# A helical minibinder against a protein tyrosine phosphatase

The starting design was a 63-residue minibinder that rested mainly through its third helix against the C-terminal region of a protein tyrosine phosphatase from Ramlibacter agri.

Target sequence: MDSRPVPDGGPQAAVLFVSRRNNLRSVLAHACLRHVAPARFSVASCGVPGLLAPIHPAAARVLADARIALPPPPQHDWRAFLRAGAPRVDIVILLDPLADVDVPRWPGQPDTALWSYPDLGARGDALAPAEVWQLLHSLRRRLEILANLPMRGVDRAELRSDLRDIAHSW

Starting binder: MKTPRELAREVAAGADGDPREAAREVLRRLEELSLEAEIEDPDSPEYRYLVVLQFYLRKIARR

The predicted pose of the binder on its target:
Amino acid sequence: MDSRPVPDGGPQAAVLFVSRRNNLRSVLAHACLRHVAPARFSVASCGVPGLLAPIHPAAARVLADARIALPPPPQHDWRAFLRAGAPRVDIVILLDPLADVDVPRWPGQPDTALWSYPDLGARGDALAPAEVWQLLHSLRRRLEILANLPMRGVDRAELRSDLRDIAHSW
Amino acid sequence: MKTPRELAREVAAGADGDPREAAREVLRRLEELSLEAEIEDPDSPEYRYLVVLQFYLRKIARR
Repeated sequence: MDSRPVPDGGPQAAVLFVSRRNNLRSVLAHACLRHVAPARFSVASCGVPGLLAPIHPAAARVLADARIALPPPPQHDWRAFLRAGAPRVDIVILLDPLADVDVPRWPGQPDTALWSYPDLGARGDALAPAEVWQLLHSLRRRLEILANLPMRGVDRAELRSDLRDIAHSW
Repeated sequence: MKTPRELAREVAAGADGDPREAAREVLRRLEELSLEAEIEDPDSPEYRYLVVLQFYLRKIARR
């Protein structure tokens, strides 16, 4: 029996991406951050309860073309992060203002930011591939900045300000 | 090599006058380079470095 403890080299922060349906915007963000900085972040994504949709084919296509793996199943709604025993989340990124729903108070009071993107995931066959590529590139630029922020030993107010400043970068 | 954050801090630390204006001057010089790198390949390591560098320089410039 190997008596060694599990190595203590886990992620520096847990990031949750939130969109309406968890089918395009949050799928791309989840996949990209997991791709860019898998050692630094534990990454998850979720949608609004009752509004989940299957991963949009355009998301699957653009990620495959970019050689980025899809997020692992299942696709969650936000209740998965509110229940007793849910993993703690350090950072919540809203990809939709969600002004028409009651966004929950997240356990542990994570730092939150809004990186608003158009709800392209609502558009079926009308969604042009160029729009999806532009979304992926914009998310990738923001996530590159996130991946370069100091996560531990940093002033929480500075981290919150930086997370919000990323929203204004594109 | 230096990270974008380290380089931006060096720009501020090396300023003869206002570090905010030093950061703005470097941002102006980077405008065309960053645009060219984006057009060439928006996923390149070179463009990604410039994206992060510009972020930290803007942060200094807004102080």

Along helix 3, the binder's Y47 and V51 lay against the target's R141, while V51, V52 and F55 gathered around the target's I145. Y56 hydrogen-bonded to the backbone of target N148. Salt bridges flanked this center, joining binder E38 and R48 to R141 and E144 on one side, and binder K59 and R62 to E158, D162 and D165 on the other. Residues numbered above 63 belong to the target, and the rest to the binder unless stated otherwise.

All structures and binding outcomes here were computed, and none was checked by experiment. Each candidate was compared with the parent sequence, the best design up to that point.

## Helix 3 and the surface around I145

After Y56→H + K59→R + R62→H, the predicted affinity for the target was lower. H56 lost the hydrogen bond to N148, and H62 lost the salt bridge to D165. R59 paired with D162 and D165 in place of E158 and D162. Elsewhere, the P42 backbone gained a hydrogen bond to R140, while E38 lost its bridge to R141. The net loss of polar contacts may explain the result.

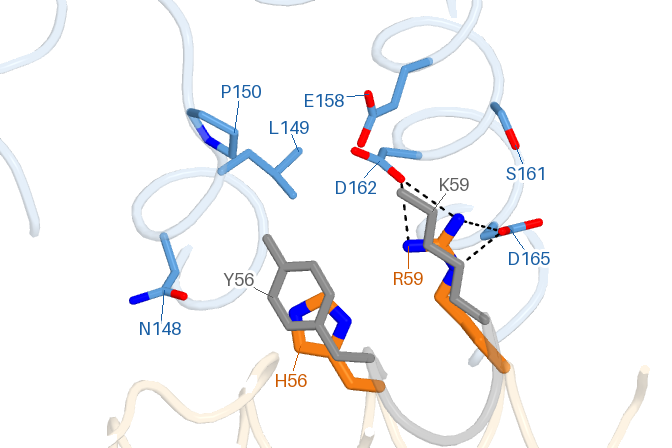
K59→R and Y56→H are shown near target N148, E158, D162 and D165, with old side chains in gray, new ones in orange and target residues in blue. Throughout, dashed lines are the polar contacts of just the one model drawn; the text follows the consensus of the predictions, so the two can differ.

Relative to the parent sequence, R62→P weakened the modelled association with the target. The salt bridge from position 62 to D165 disappeared, although K59 picked up that aspartate. Proline is uncharged and suits helices poorly, but the lost charge is the simpler inference, since histidine had given up the same bridge.

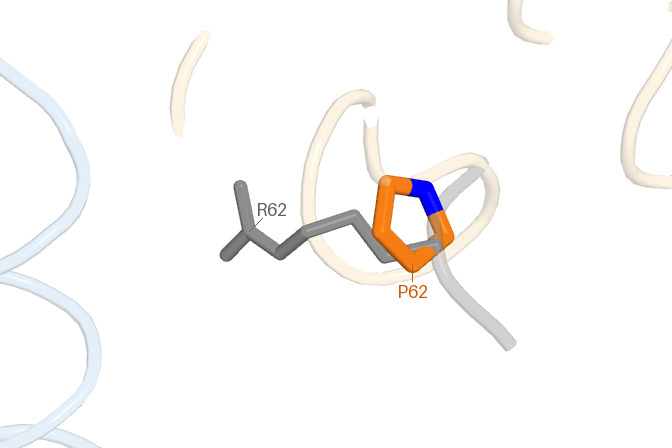
R62→P is shown with the old binder laid onto the new pose and no target residue near enough to draw.

F55→L was predicted to make the binder far less potent at binding the target. The phenyl ring had spanned I145, D162, D165 and I166, and with leucine the binder could not be placed reliably. Leucine is also hydrophobic, so the site probably depended on the size and flat shape of the ring.

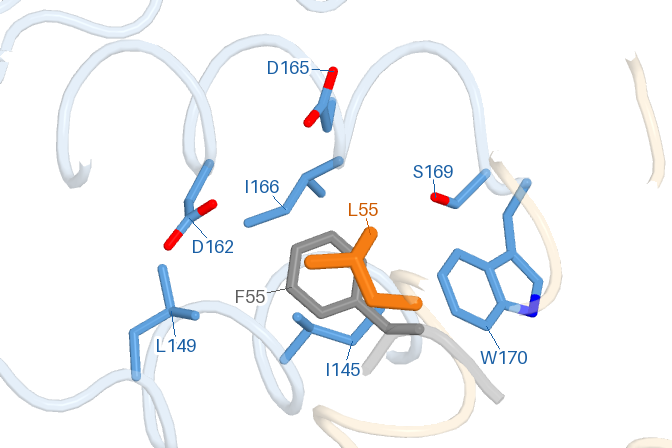
F55→L is shown among target I145, L149, D162, D165 and I166.

The predicted grip of the V51→L + V52→A + K59→M variant was much looser than the parent's. No trustworthy arrangement of the complex emerged. The substitutions enlarged one valine beside I145, shrank the other and removed the charge that had paired with E158 and D162. Any of these could have contributed.

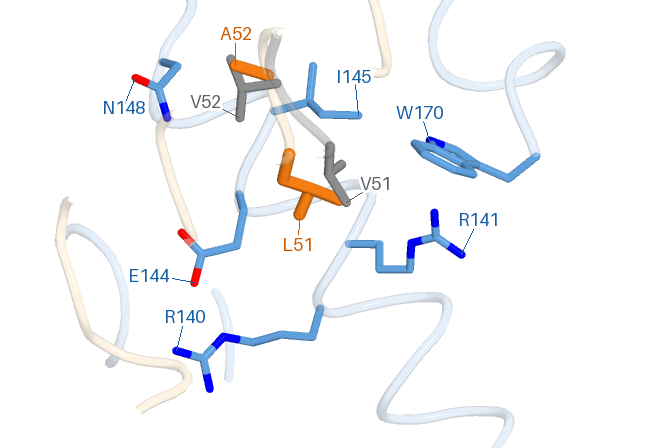
V51→L and V52→A are shown beside target R141, E144, I145 and N148.

## The binder loop and the N148 edge

The E36→R + D43→E + Y56→F variant was predicted to bind more tightly than the parent sequence. D43 had only grazed R140, whereas the longer E43 formed a salt bridge with it and both touched and hydrogen-bonded to H137. F56 exchanged the tyrosine's hydrogen bond for close contact with N148 and the nonpolar L149. R48 also settled against R140, while position 36 had no lasting contact before or after. The credit could not be divided, and all three substitutions were carried forward in the new parent sequence.

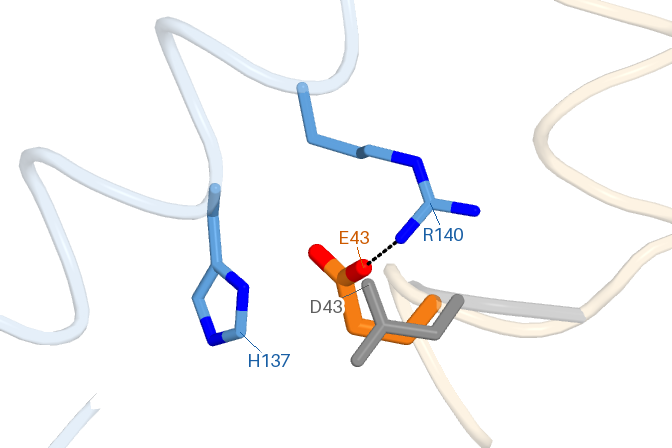
D43→E is shown with target H137 and R140.

After P4→L + R5→H + V52→S, the computed affinity was much lower. L4 gained contact and a backbone hydrogen bond with N148, and H5 stayed against P150. The small, polar S52, however, only brushed E144 and I145, where valine had fitted closely. The E43 bridge to R140 and the V51 contact with R141 also went. Losses near the center plausibly outweighed the gain at the edge.

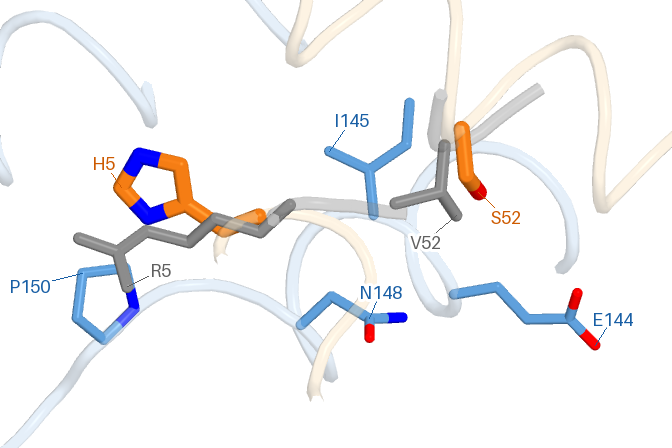
V52→S and R5→H are shown with target E144, I145, N148 and P150.

Against the parent sequence, V51→A greatly weakened the predicted association. Valine had rested on R141 and I145, but alanine hardly reached R141 and left I145 altogether. Removing two methyl groups probably opened a gap in the nonpolar center.

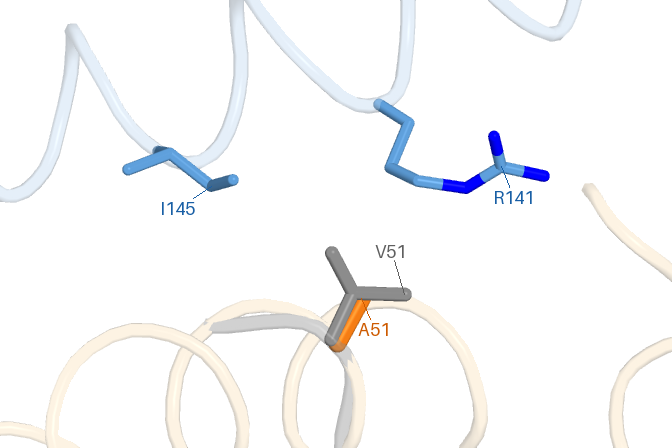
V51→A is shown beside target R141 and I145.

F56→D was expected to leave the binder far less potent. Aspartate kept neither of the ring's contacts with N148 and L149, and the contacts of V52 with I145 and R48 with R140 lapsed too. A short, charged side chain seems a poor partner for a surface that includes an exposed leucine.

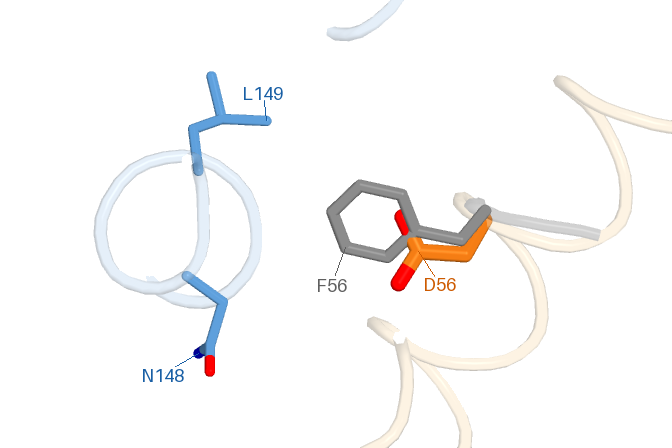
F56→D is shown next to target N148 and L149.

The modelled grip of the R5→A variant was about as tight as before. Arginine had leaned on P150, and alanine made no sustained contact, so this peripheral interaction apparently contributed little. The parent sequence kept R5.

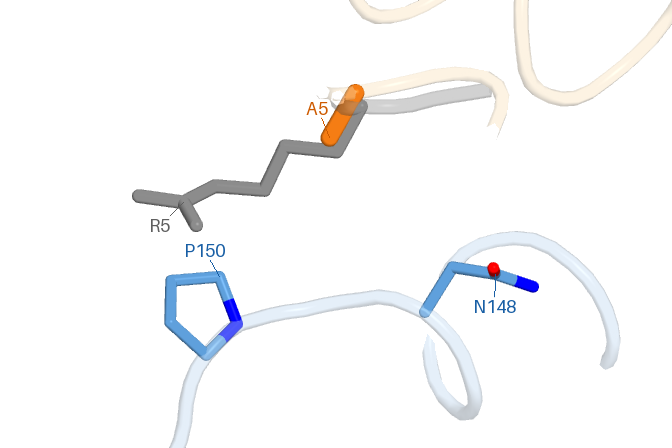
R5→A is shown near target N148 and P150.

## The R140 and R141 patch and the adjoining center

The R5→I + E38→R + F55→L variant was predicted to bind far less tightly than the parent sequence. Its position on the target was uncertain, so no new contacts could be assigned. Position 38 had been just within reach of R141, which an arginine might repel, but F55→L alone had already been enough to unsettle the complex.

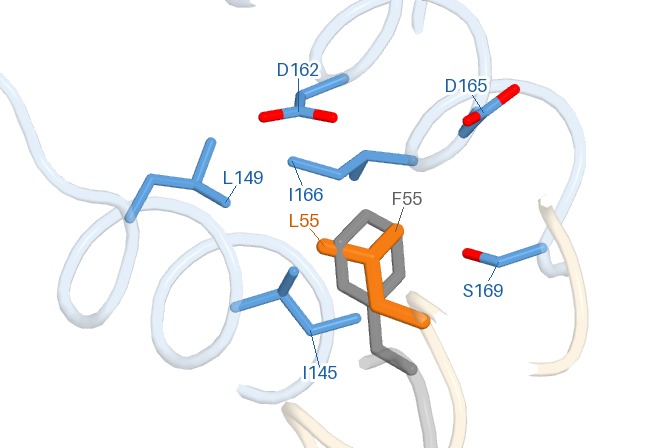
F55→L is shown with target I145, D162, D165, I166 and S169.

After R5→Q + Y47→R + F56→S, the predicted affinity was much lower. Y47 had lain along R141. R47 reached E144 for a salt bridge, but also brought positive charge close to R140 and R141. S56 lost hold of N148 and L149, and P42 and E43 no longer rested against H137. A new hydrogen bond from Q5 to the N148 backbone evidently did not offset the likely repulsion and lost contact.

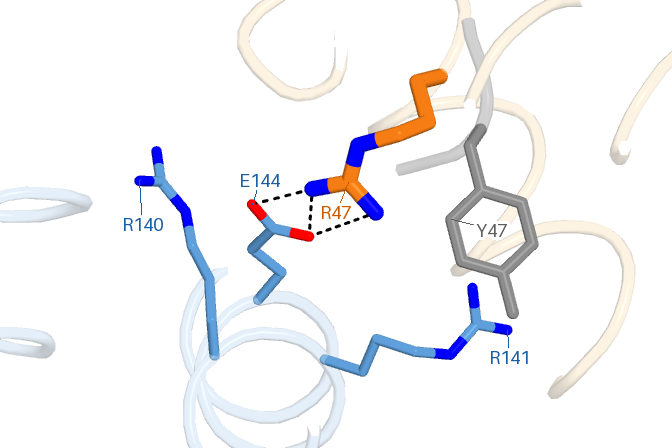
Y47→R is shown facing target R140, R141 and E144.

Relative to the parent sequence, V52→M sharply weakened the computed association. Methionine kept I145 and N148 but traded E144 for L149, and the whole binder shifted. R5 left P150 to form salt bridges with E158 and D162, while P42 and E43 lost their close fit to H137. Since the smaller alanine and serine had also appeared in poorer candidates, this site seemed to need a side chain of about valine's size.

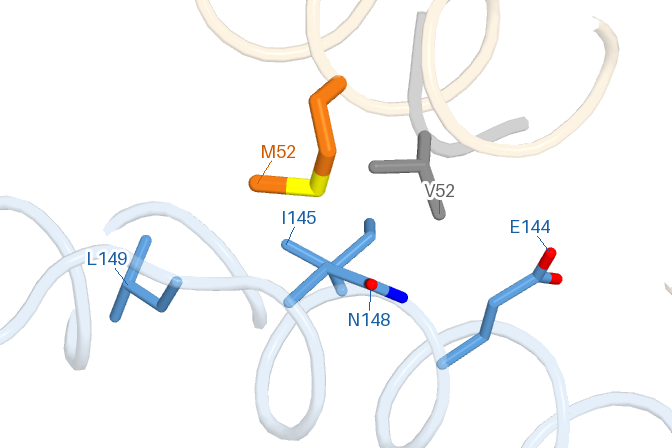
V52→M is shown among target E144, I145, N148 and L149.

E43→L + R48→D + V51→Y was predicted to render the binder much less potent. L43 touched W133 and H137 but lacked the glutamate's polar bonds. D48 gained a salt bridge to R140 yet sat close to E144, exchanging one like-charge pairing for another. Y51 added W170 to the valine's contacts, while F55 lost D162, perhaps because the bulky tyrosine crowded the center.

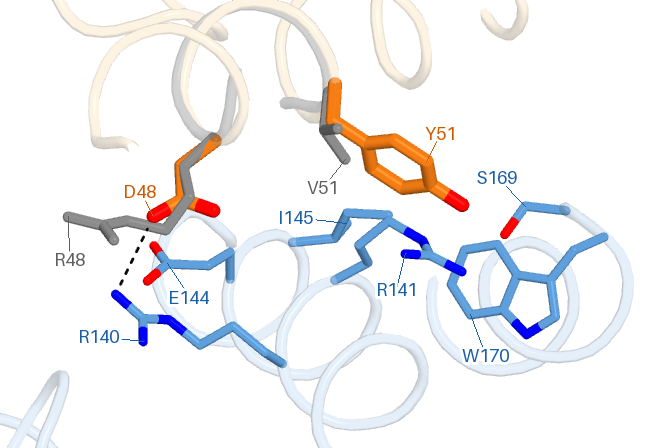
V51→Y and R48→D are shown with target R140, R141, E144, I145 and W170.

The expected grip of the E43→D + F55→I + F56→Y variant was far looser than before, and no dependable binding mode was found. D43 and Y56 had both been compatible with binding in the starting model, which made I55 the likeliest cause. Like leucine, isoleucine could not supply a broad ring over I145 and I166.

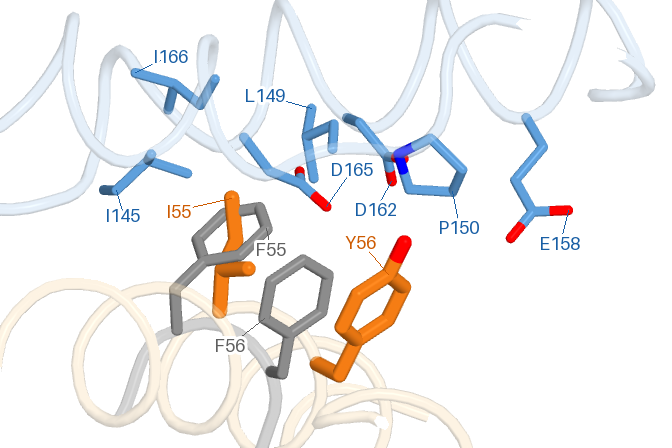
F55→I and F56→Y are shown near target I145, L149, D162, D165 and I166.

The R48→Q + F55→H + F56→W variant was modelled as binding much less tightly than the parent sequence. Q48 still touched E144 but lost the salt bridge and the contact with R140. H55 retained only I145, and W56 moved from N148 toward P150 while keeping L149. A smaller, more polar ring apparently could not cover the phenylalanine's site, though its effect was not isolated.

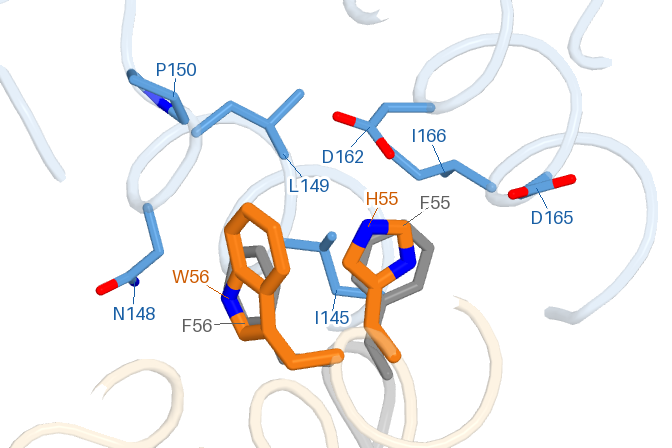
F55→H and F56→W are shown with target I145, N148, L149, P150 and I166.

## Helix 1 and the surface around H137

After P4→K, the predicted affinity was lower. Proline and lysine both made only glancing contact with N148, so the contacts did not explain the difference.

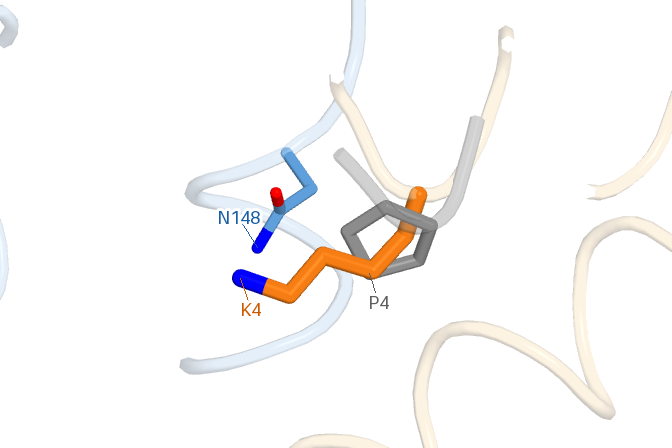
P4→K is shown beside target N148.

Compared with the parent sequence, R48→F strengthened the predicted association. Arginine had paired with E144 at the price of lying near R140. The neutral ring lay against H137, R140, R141 and E144, probably benefiting from the nonpolar stems of the long charged side chains while avoiding repulsion. P42 moved from H137 to W133, Y47 gained H137, and E43 lost its close fit to H137 and its bridge to R140. F48 was carried forward in the new parent sequence.

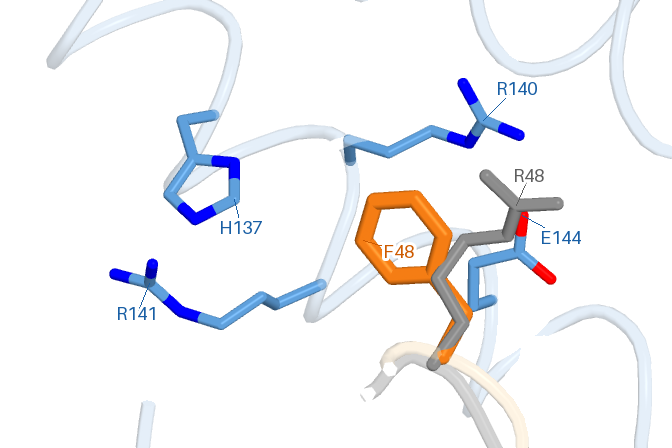
R48→F is shown among target H137, R140, R141 and E144.

E43→D + F48→R + F56→Y was predicted to make the binder far less potent than this parent. E43 had only skimmed W133, whereas D43 formed a salt bridge with R140 and a hydrogen bond with the target's H35. However, R48 kept only E144, Y56 made just faint contact around L149, and the contacts of P42 with W133 and Y47 with H137 vanished. The new polar bonds apparently could not replace the two phenylalanines.

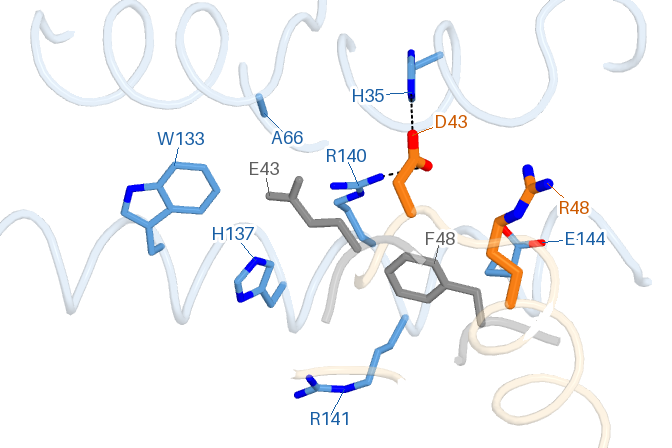
F48→R and E43→D are shown with target H35, W133, H137, R140, R141 and E144.

## The resulting design

The best design overall carried E36→R + D43→E + R48→F + Y56→F. It was predicted to bind far better than the starting design, and its interface was modelled with confidence.

Final binder: MKTPRELAREVAAGADGDPREAAREVLRRLEELSLRAEIEDPESPEYFYLVVLQFFLRKIARR

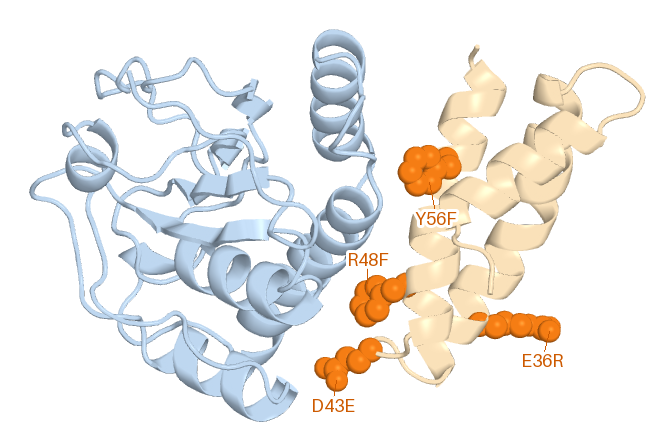
The whole final complex is shown with the target in pale blue, the binder in pale orange and the side chains that differ from the start as orange spheres.

## What this target wants from a binder

The predictions favored a nonpolar stripe along helix 3, formed by positions 48, 51, 52, 55 and 56. Phenylalanine at 55 covered the site around I145 and I166, and every candidate that replaced it fared far worse. Compact valines suited 51 and 52, where neither smaller nor larger residues appeared in an improved design. Phenylalanine at 56 suited N148 and L149. At 48, a neutral aromatic ring was preferred over arginine on the mixed charges of R140, R141 and E144, with Y47 alongside.

Around this stripe, the favored design kept positive K59 and R62 opposite E158, D162 and D165, and negative E38 opposite R141. Position 5 tolerated alanine, and the separate value of R36 and E43 remained unresolved. The predictions argued against polar residues in the center, aspartate at 56, proline at 62, lysine at 4 and probably added positive charge beside R140 and R141. New hydrogen bonds or salt bridges at the rim did not make up for a disturbed central fit.